Scientist: The target is a DUF7723 domain-containing protein from Eubacteriales: MKLQDKKKIADEADMIINGYAFTKKEDKVFVVHLESFHHVAVIFHDNIIETNMDEIECQIVLDYYHKNKEFLEKNYAEVL

The starting antibody Fv, numbered sequentially along each chain, is: VH: QITLKESGPTLVKPTQTLTLTCTVSGFSVSSKSVHWIRQPPGKALEWLGVIYTRDGTDYNAAFMSRLTITKDNSKNQVVLTMNNMDPVDTATYYCARFIIEDNAFDYWGQGTLVTVSS VL: DIQMTQSPSSLSASVGDRVTITCKASQDISSYLAWYQQKPGKAPKLLIYDADDRYTGVPDRFSGSGYGTDFTFTISSLQPEDIATYFCQQLYSYPWTFGQGTKLEIK

Predicted starting complex, target first:
């Protein structure tokens, strides 16, 4: 992942929680670990559908998502 | 070694349903997503859709009304079903592995030519 | 949908030549672009991902560059085994779309 993309991901994230950037695109939420930029996940309908994270990291990310998903959904509804 | 291989009928009549199976070796379909892509003769490749490692699918809107992708983790297989085939659907059909870290298709099957003709 | 316009459609060059192929995206796709090589009757092979990163095992003569909408693929010194069709793909948003390809031939 390019340095330009790393800056863009951090600047354009809808929320950042403990080093994880969450970005809503259409009906999916993209999650990037800002320290590594190699750990990513895709969330669809409140579940991780694709990732290179291990099971423990997935649970951490899902916990952050579920605790804060209302912020993402409000922003999505306002844009539409 | 990582391999993907498409199998199924090579000749289909108009209106029939196409079923293609992608058999995967060297990785689990529960760990990497598999996509279907086709190439009509002399034309650009067209992305058809994906089945994700856990749950869910996404389809190209142009085909979504007649396209279904399913998988069987225990057989390490991904299945494409496409209803109401038409001569314009004549193409070489590929399955390919997506690598989220690279954001690219690093392994493709050899492809299978499906001809739709009376 | 994001359209990928690839140029040229075909190209004839001599062994040792520098070959350049371009792709233009109809909107900003960041660096989310891949380049593939496909020989007749064979599966496509990944050469370049993330616009400019060489896939494992790909010879140094293959390179990519670009960001945003304008992307370039280069073969620094054409070899006989490089006869193939080359195409780009955007992976920024669904549906993922491909360039129409560039058929490369040796003079």
């Amino acid at each position: 992942m390019k340095l330009q993309d790393k800056k863009k991901i951090a600047d354009e994230a809808d929320m950042i929680i403990n080093g994880y950037a969450f970005t809503k695109k259409e009906d999916k939420v993209f999650v990037v670990h800002l320290e590594s930029f190699h750990h990513v996940a895709v969330i669809f309908h409140d579940n991780i559908i694709e990732t290179n994270m291990d099971e423990i990291e997935c649970q951490i990310v899902l916990d952050y998502y579920h605790k804060n998903k209302e912020f993402l959904e409000k922003n999505y509804a306002e844009v539409l | 070694q990582i391999t993907l291989k498409e199998s199924g009928p090579t000749l289909v009549k108009p209106t029939q349903t196409l079923t293609l199976t992608c058999t995967v070796s060297g990785f689990s379909v529960s760990s990497k997503s598999v996509h279907w892509i086709r190439q009509p003769p002399g034309k650009a490749l067209e992305w058809l859709g994906v089945i994700y490692t856990r749950d869910g699918t996404d389809y190209n809107a142009a085909f979504m009304s007649r396209l279904t992708i399913t998988k069987d983790n225990s057989k390490n297989q991904v299945v494409l079903t496409m209803n109401n085939m038409d001569p314009v659907d004549t193409a070489t059909y590929y399955c390919a592995r997506f690598i989220i870290e690279d954001n690219a298709f690093d392994y493709w099957g050899q492809g299978t030519l499906v001809t739709v003709s009376s | 949908d994001i359209q990928m316009t690839q140029s040229p459609s075909s190209l004839s060059a001599s062994v040792g030549d520098r070959v350049t192929i371009t792709c233009k995206a109809s909107q900003d796709i960041s660096s989310y672009l891949a380049w593939y090589q496909q020989k007749p009757g064979k599966a496509p092979k990944l050469l370049i991902y993330d616009a400019d990163d060489r896939y494992t095992g790909v010879p140094d003569r293959f390179s990519g560059s670009g960001y945003g909408t304008d992307f370039t693929f280069t073969i620094s010194s054409l070899q006989p085994e490089d006869i193939a069709t080359y195409f780009c793909q955007q992976l920024y948003s669904y549906p993922w779309t491909f360039g129409q390809g560039t058929k490369l031939e040796i003079k």

Colleague: All structures and outcomes here come from comparing computed models of the complex, not from measurements.

Scientist: What happens in the first round, with heavy-chain Arg54Lys and light-chain Ser31Asp?

Colleague: Predicted binding is far weaker. Arg54 in CDR-H2 lies against target Ile48 and Ile49, sharing a backbone hydrogen bond with the latter, while Ser31 in CDR-L1 hydrogen-bonds to target Asp5. The variant cannot be placed reliably. An aspartate beside Asp5 could be repelled, but the two mutations' effects cannot be separated.

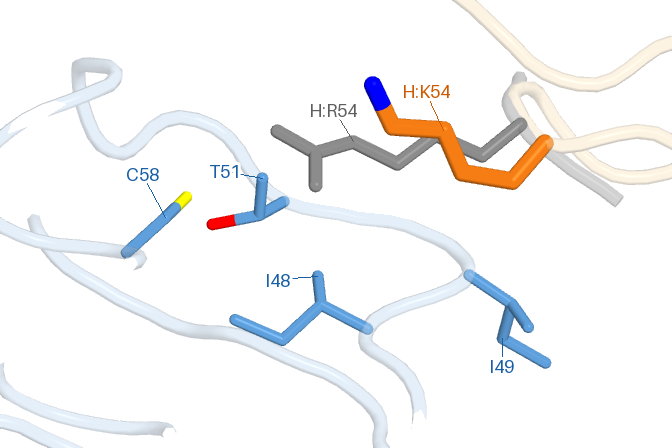
Heavy-chain Arg54Lys, with the old side chain gray, the new one orange, and target Ile48, Ile49, Thr51 and Cys58 blue. Throughout, dashed lines are the polar contacts of just the one model drawn; a bond that most other predictions lack is treated as absent in the text.

Scientist: What about heavy-chain Asp58Phe with light-chain Asp52Thr?

Colleague: The pair is predicted to destabilize the complex greatly. Asp58 in CDR-H2 forms a salt bridge with target Lys28, and Asp52 in CDR-L2 forms one with target Lys2. The new contacts are uncertain, but neither replacement has a charge to offer a lysine.

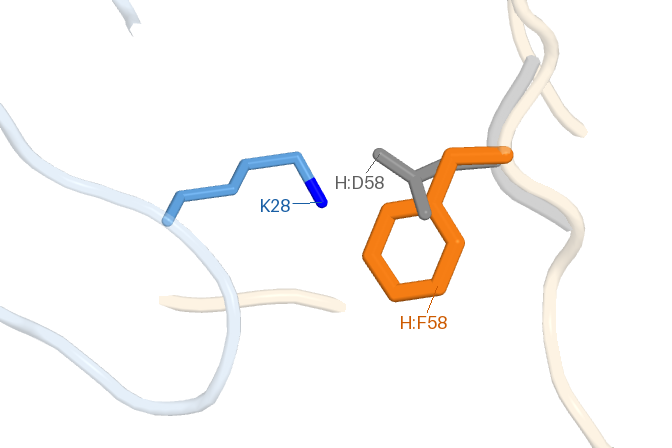
Heavy-chain Asp58Phe overlaid on the earlier pose, beside target Lys28.

Scientist: And heavy-chain Asp58Asn alone?

Colleague: It is expected to reduce affinity. No dependable binding geometry emerges, but asparagine keeps roughly aspartate's shape without its charge. That suggests the attraction to target Lys28 outweighs any repulsion from nearby target Asp27.

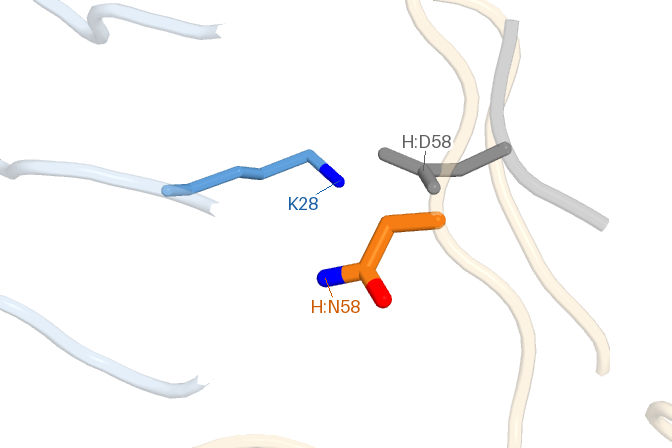
Heavy-chain Asp58Asn beside target Lys28.

Scientist: What does heavy-chain Phe98Asn do in CDR-H3?

Colleague: This variant is expected to be a far weaker binder. Phe98 only grazes target Glu50, and the variant's placement is unclear, so contacts hardly explain the loss. The ring may support the loop's shape in a way a small polar group cannot.

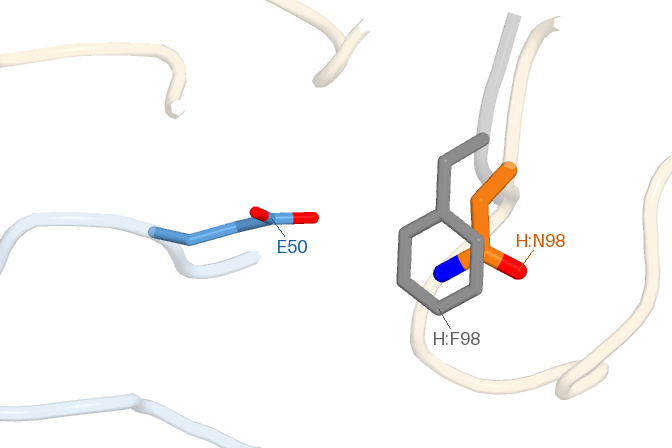
Heavy-chain Phe98Asn near target Glu50.

Scientist: How does heavy-chain Lys32Arg, in CDR-H1, fare?

Colleague: Predicted binding is about the same. Neither positive side chain makes a consistent target contact here, although heavy-chain Thr53 gains one with target Glu50. The starting sequence remains the working design.

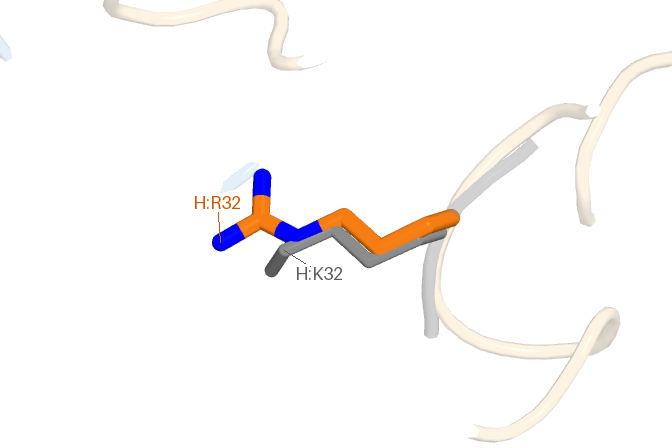
Heavy-chain Lys32Arg, with no target residue close enough to show.

Scientist: And light-chain Asp50Gln, in CDR-L2?

Colleague: Expected affinity hardly moves. The aspartate brushes target Met1 and Lys2, and the glutamine brushes Lys2 and Asp5. With such marginal contact, the charge seems dispensable in this design.

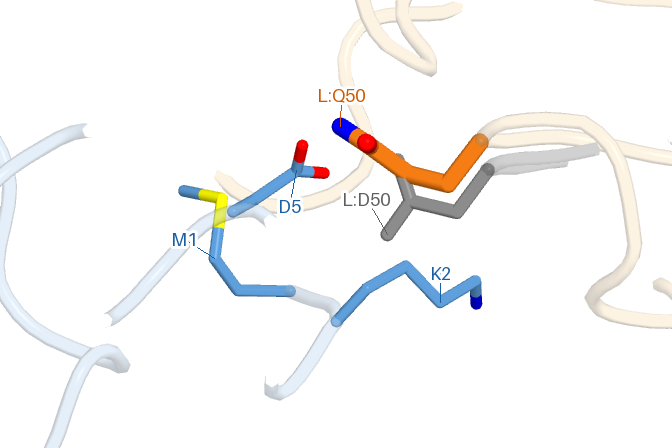
Light-chain Asp50Gln with target Met1, Lys2 and Asp5.

Scientist: What comes of heavy-chain Tyr52Leu?

Colleague: It is predicted to destabilize the complex severely. This CDR-H2 tyrosine rests against target Lys28, Ile49 and Glu50. The leucine variant has no trustworthy placement; a smaller, branched side chain probably cannot cover that surface as a flat ring does.

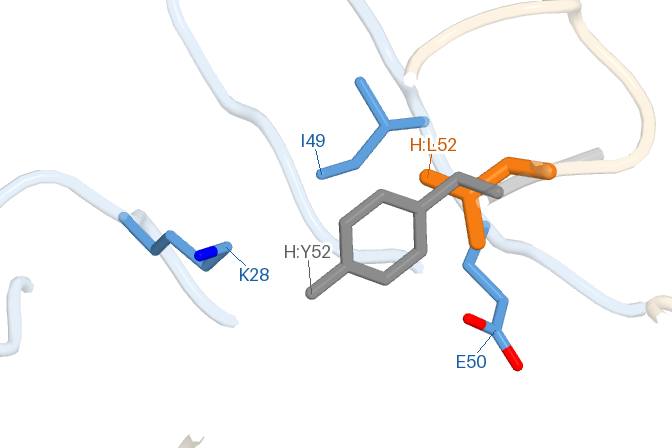
Heavy-chain Tyr52Leu with target Lys28, Ile49 and Glu50.

Scientist: Suppose light-chain Tyr32Phe and Asp50Ser come together?

Colleague: Predicted binding is weaker. Tyr32 in CDR-L1 only skims target Asp5 and Ile9, and Asp50 is similarly peripheral. The mutations remove a ring hydroxyl and a charge, but the new geometry is unresolved, and those faint contacts do not identify a cause.

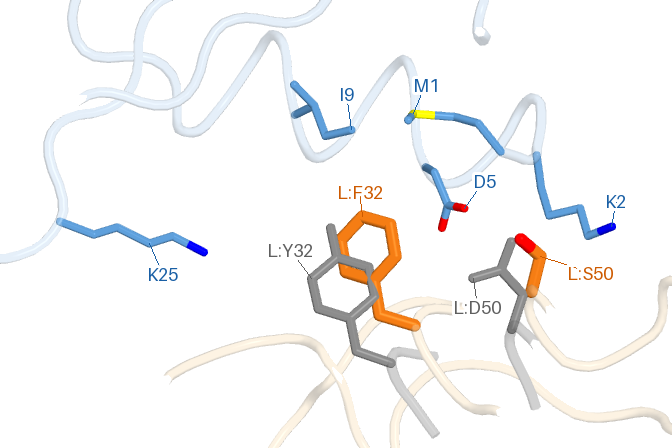
Light-chain Tyr32Phe and Asp50Ser with target Met1, Lys2, Asp5, Ile9 and Lys25.

Scientist: What about heavy-chain Asp58Trp?

Colleague: That is expected to reduce affinity sharply. Tryptophan cannot form the salt bridge to target Lys28, and its own contacts are uncertain. Since it fares worse than asparagine, bulk may add to the cost of losing the charge.

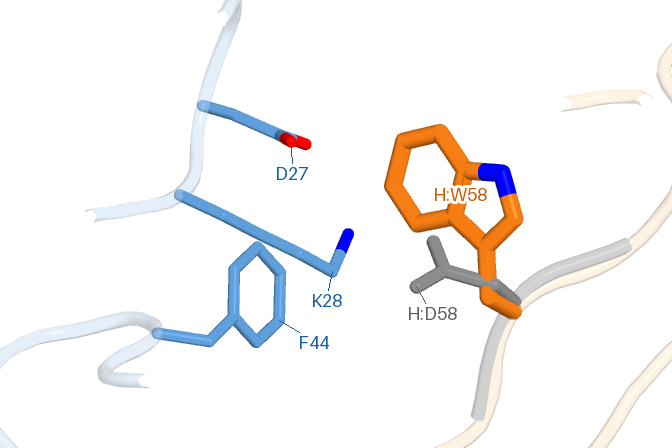
Heavy-chain Asp58Trp overlaid on the earlier pose, with target Asp27, Lys28 and Phe44.

Scientist: How does the round with heavy-chain Ile100Val and light-chain Ser31Asp go?

Colleague: The result is expected to be a weaker binder. Ile100 in CDR-H3 sits against target Val40 and Asn52, and valine offers one carbon less for packing. Asp31 again puts an acid where serine bonded to target Asp5. Either could matter, and the models settle on no clear arrangement.

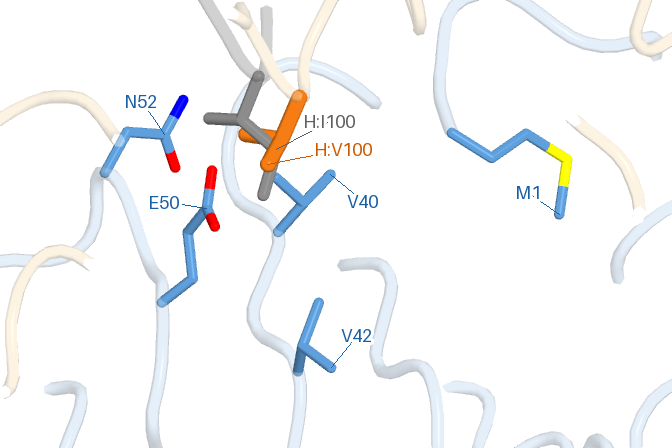
Heavy-chain Ile100Val with target Met1, Val40, Val42, Glu50 and Asn52.

Scientist: And heavy-chain Tyr52Val?

Colleague: Predicted binding is much weaker. The complex cannot be modelled with confidence, but valine is shorter even than leucine and presumably cannot span target Lys28, Ile49 and Glu50.

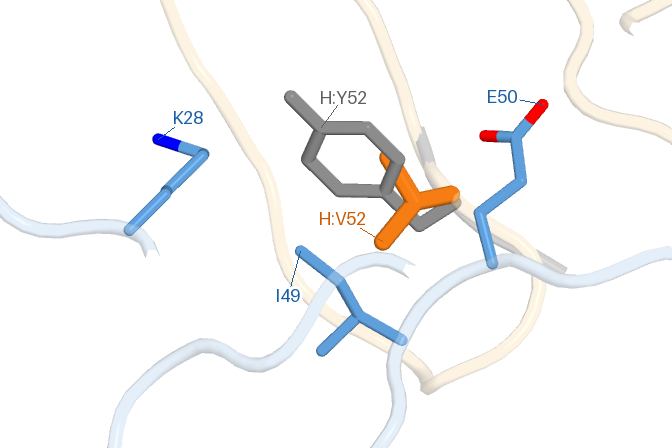
Heavy-chain Tyr52Val overlaid on the earlier pose, with target Lys28, Ile49 and Glu50.

Scientist: What does heavy-chain Tyr52Trp do?

Colleague: It leaves predicted stability about level, so tyrosine stays. Tryptophan still covers target Ile49 and Glu50, while light-chain Tyr94 takes up Lys28. Light-chain Tyr67 and Tyr92 gain contact with target Lys8 and Lys25, respectively, but light-chain Ser30 loses its hydrogen bond to Lys8 and Asp53 its salt bridge to Lys2. An aromatic ring appears to be what this position needs.

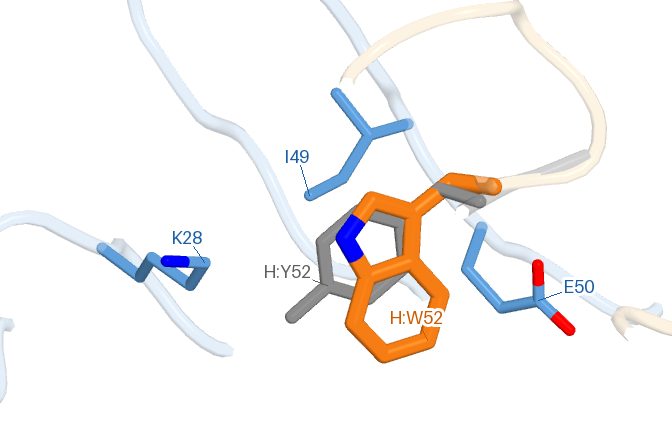
Heavy-chain Tyr52Trp with target Lys28, Ile49 and Glu50.

Scientist: And light-chain Asp50Val?

Colleague: No real change in affinity is expected. Valine leans on target Lys2, which aspartate only brushed, without evident benefit. The working design is still the starting one.

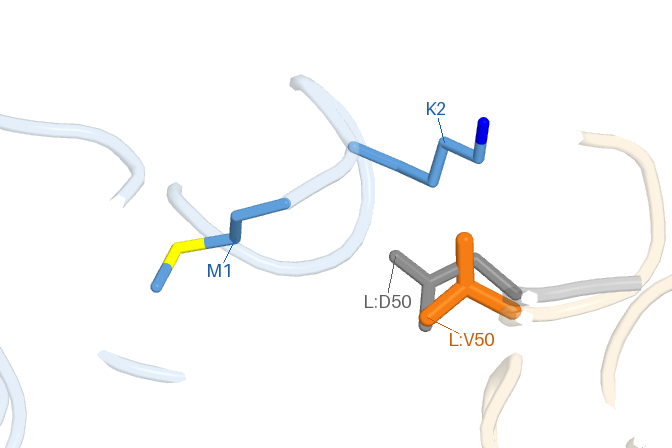
Light-chain Asp50Val with target Met1 and Lys2.

Scientist: What happens with heavy-chain Thr53Leu and Gly56Pro, both in CDR-H2?

Colleague: Together they are predicted to stabilize the complex, and both enter the working design. Leu53 gives up threonine's side-chain hydrogen bond to the target Ile49 backbone, keeps the bond between the backbones, and nestles against Ile49 and Glu50. Pro56 meets target Phe44 and Ile49, where glycine had no lasting contact. Heavy-chain Arg54 leaves target Ile48 and Ile49, backbone bond included, for Asn47, and heavy-chain Phe98 closes on Glu50. Covering the hydrophobic strand surface plausibly drives the gain, though neither mutation can be credited alone.

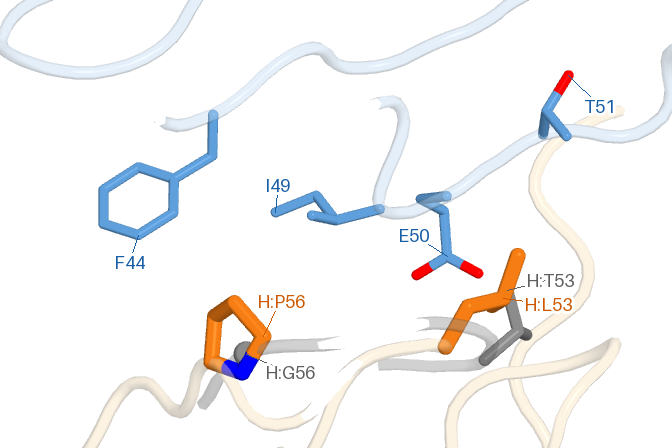
Heavy-chain Thr53Leu and Gly56Pro with target Phe44, Ile49, Glu50 and Thr51.

Scientist: On that background, what about heavy-chain Tyr52Met with light-chain Ser31Arg?

Colleague: This is expected to be a far weaker binder, and neither mutation is kept. Methionine removes the ring lying on target Lys28, Ile49 and Glu50, while a long arginine replaces the serine bonded to target Asp5. The new contacts are unclear. The loss fits the apparent need for an aromatic, but arginine may contribute.

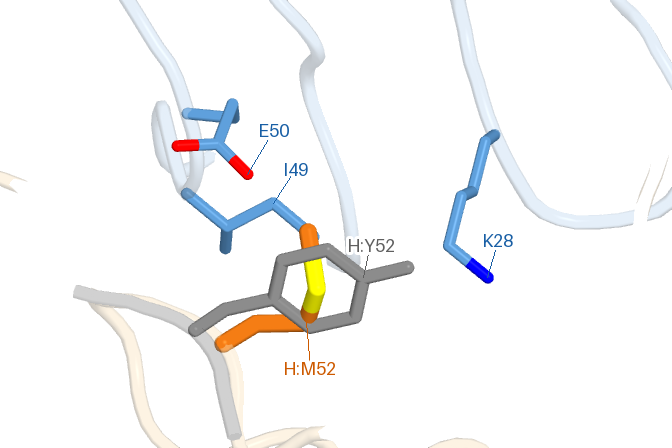
Heavy-chain Tyr52Met overlaid on the earlier pose, with target Lys28, Ile49 and Glu50.

Scientist: What does heavy-chain Lys32Arg do in the current working design?

Colleague: Here it is expected to enhance affinity, and it is carried forward. Lysine now grazes target Thr51, whereas arginine lies against Asn52, perhaps helped by its broad, flat tip. Heavy-chain Tyr52 and Ile100 lose their packing with target Glu50 and Asn52, respectively, and light-chain Asp28 loses its salt bridge to target Lys8. The same mutation was neutral earlier, so its value seems to depend on the altered CDR-H2.

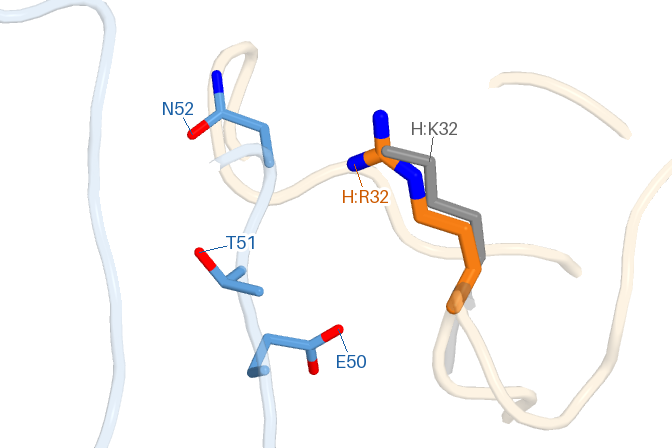
Heavy-chain Lys32Arg with target Glu50, Thr51 and Asn52.

Scientist: And heavy-chain Ala104Leu, in CDR-H3?

Colleague: Predicted binding is stronger, so it joins the working design. Neither residue consistently touches the target. Elsewhere, heavy-chain Tyr52 regains target Glu50 and light-chain Asp50 forms a salt bridge with target Lys2, while heavy-chain Arg54 and Phe98 lose their packing on Asn47 and Glu50. The effect looks indirect, possibly through the larger side chain adjusting the loop or the pairing of the chains.

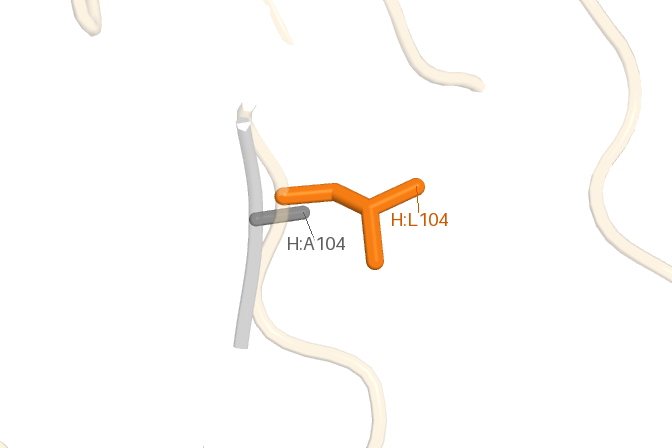
Heavy-chain Ala104Leu, with no target residue near enough to draw.

Scientist: Which design comes out best overall?

Colleague: The one with heavy-chain Lys32Arg, Thr53Leu, Gly56Pro and Ala104Leu. Its predicted binding is far stronger than at the start, and its interface is modelled with confidence: VH: QITLKESGPTLVKPTQTLTLTCTVSGFSVSSRSVHWIRQPPGKALEWLGVIYLRDPTDYNAAFMSRLTITKDNSKNQVVLTMNNMDPVDTATYYCARFIIEDNLFDYWGQGTLVTVSS VL: DIQMTQSPSSLSASVGDRVTITCKASQDISSYLAWYQQKPGKAPKLLIYDADDRYTGVPDRFSGSGYGTDFTFTISSLQPEDIATYFCQQLYSYPWTFGQGTKLEIK

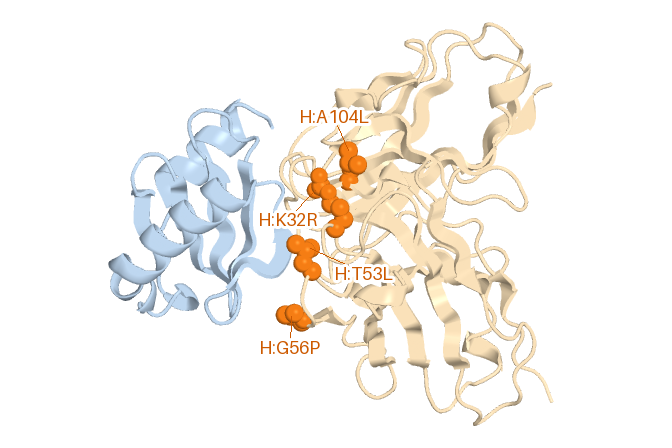
The whole complex, with the target pale blue, the binder pale orange and the mutated side chains as orange spheres.

Scientist: So what does this target want from a binder?

Colleague: On the target's strands, the predictions favor close heavy-chain packing: an aromatic at 52 over Ile49 and Glu50, Leu53 with Pro56 around Ile49 and Phe44, and Ile100 against Val40. Heavy-chain Glu101 adds contact with target His38 and Asn52. The heavy-chain polar anchors are the backbone bond from 53 to target Ile49, Ser33 bonding to Glu50, and a negative charge at 58 for Lys28.

Near the target's N-terminus, the favored design has light-chain aspartates at 50, 52 and 53 around Lys2, though 50 tolerates substitution in the starting design. Light-chain Ser31 and framework Tyr67 offer hydroxyls to target Asp5.

The predictions also favor heavy-chain Arg32 and Leu104 alongside the altered CDR-H2, although neither is a main contact in the best design. They argue against a nonaromatic residue at heavy-chain 52, an uncharged one at 58, or asparagine in place of Phe98. Charged residues at light-chain 31 deserve caution too, though they appear only in paired mutations.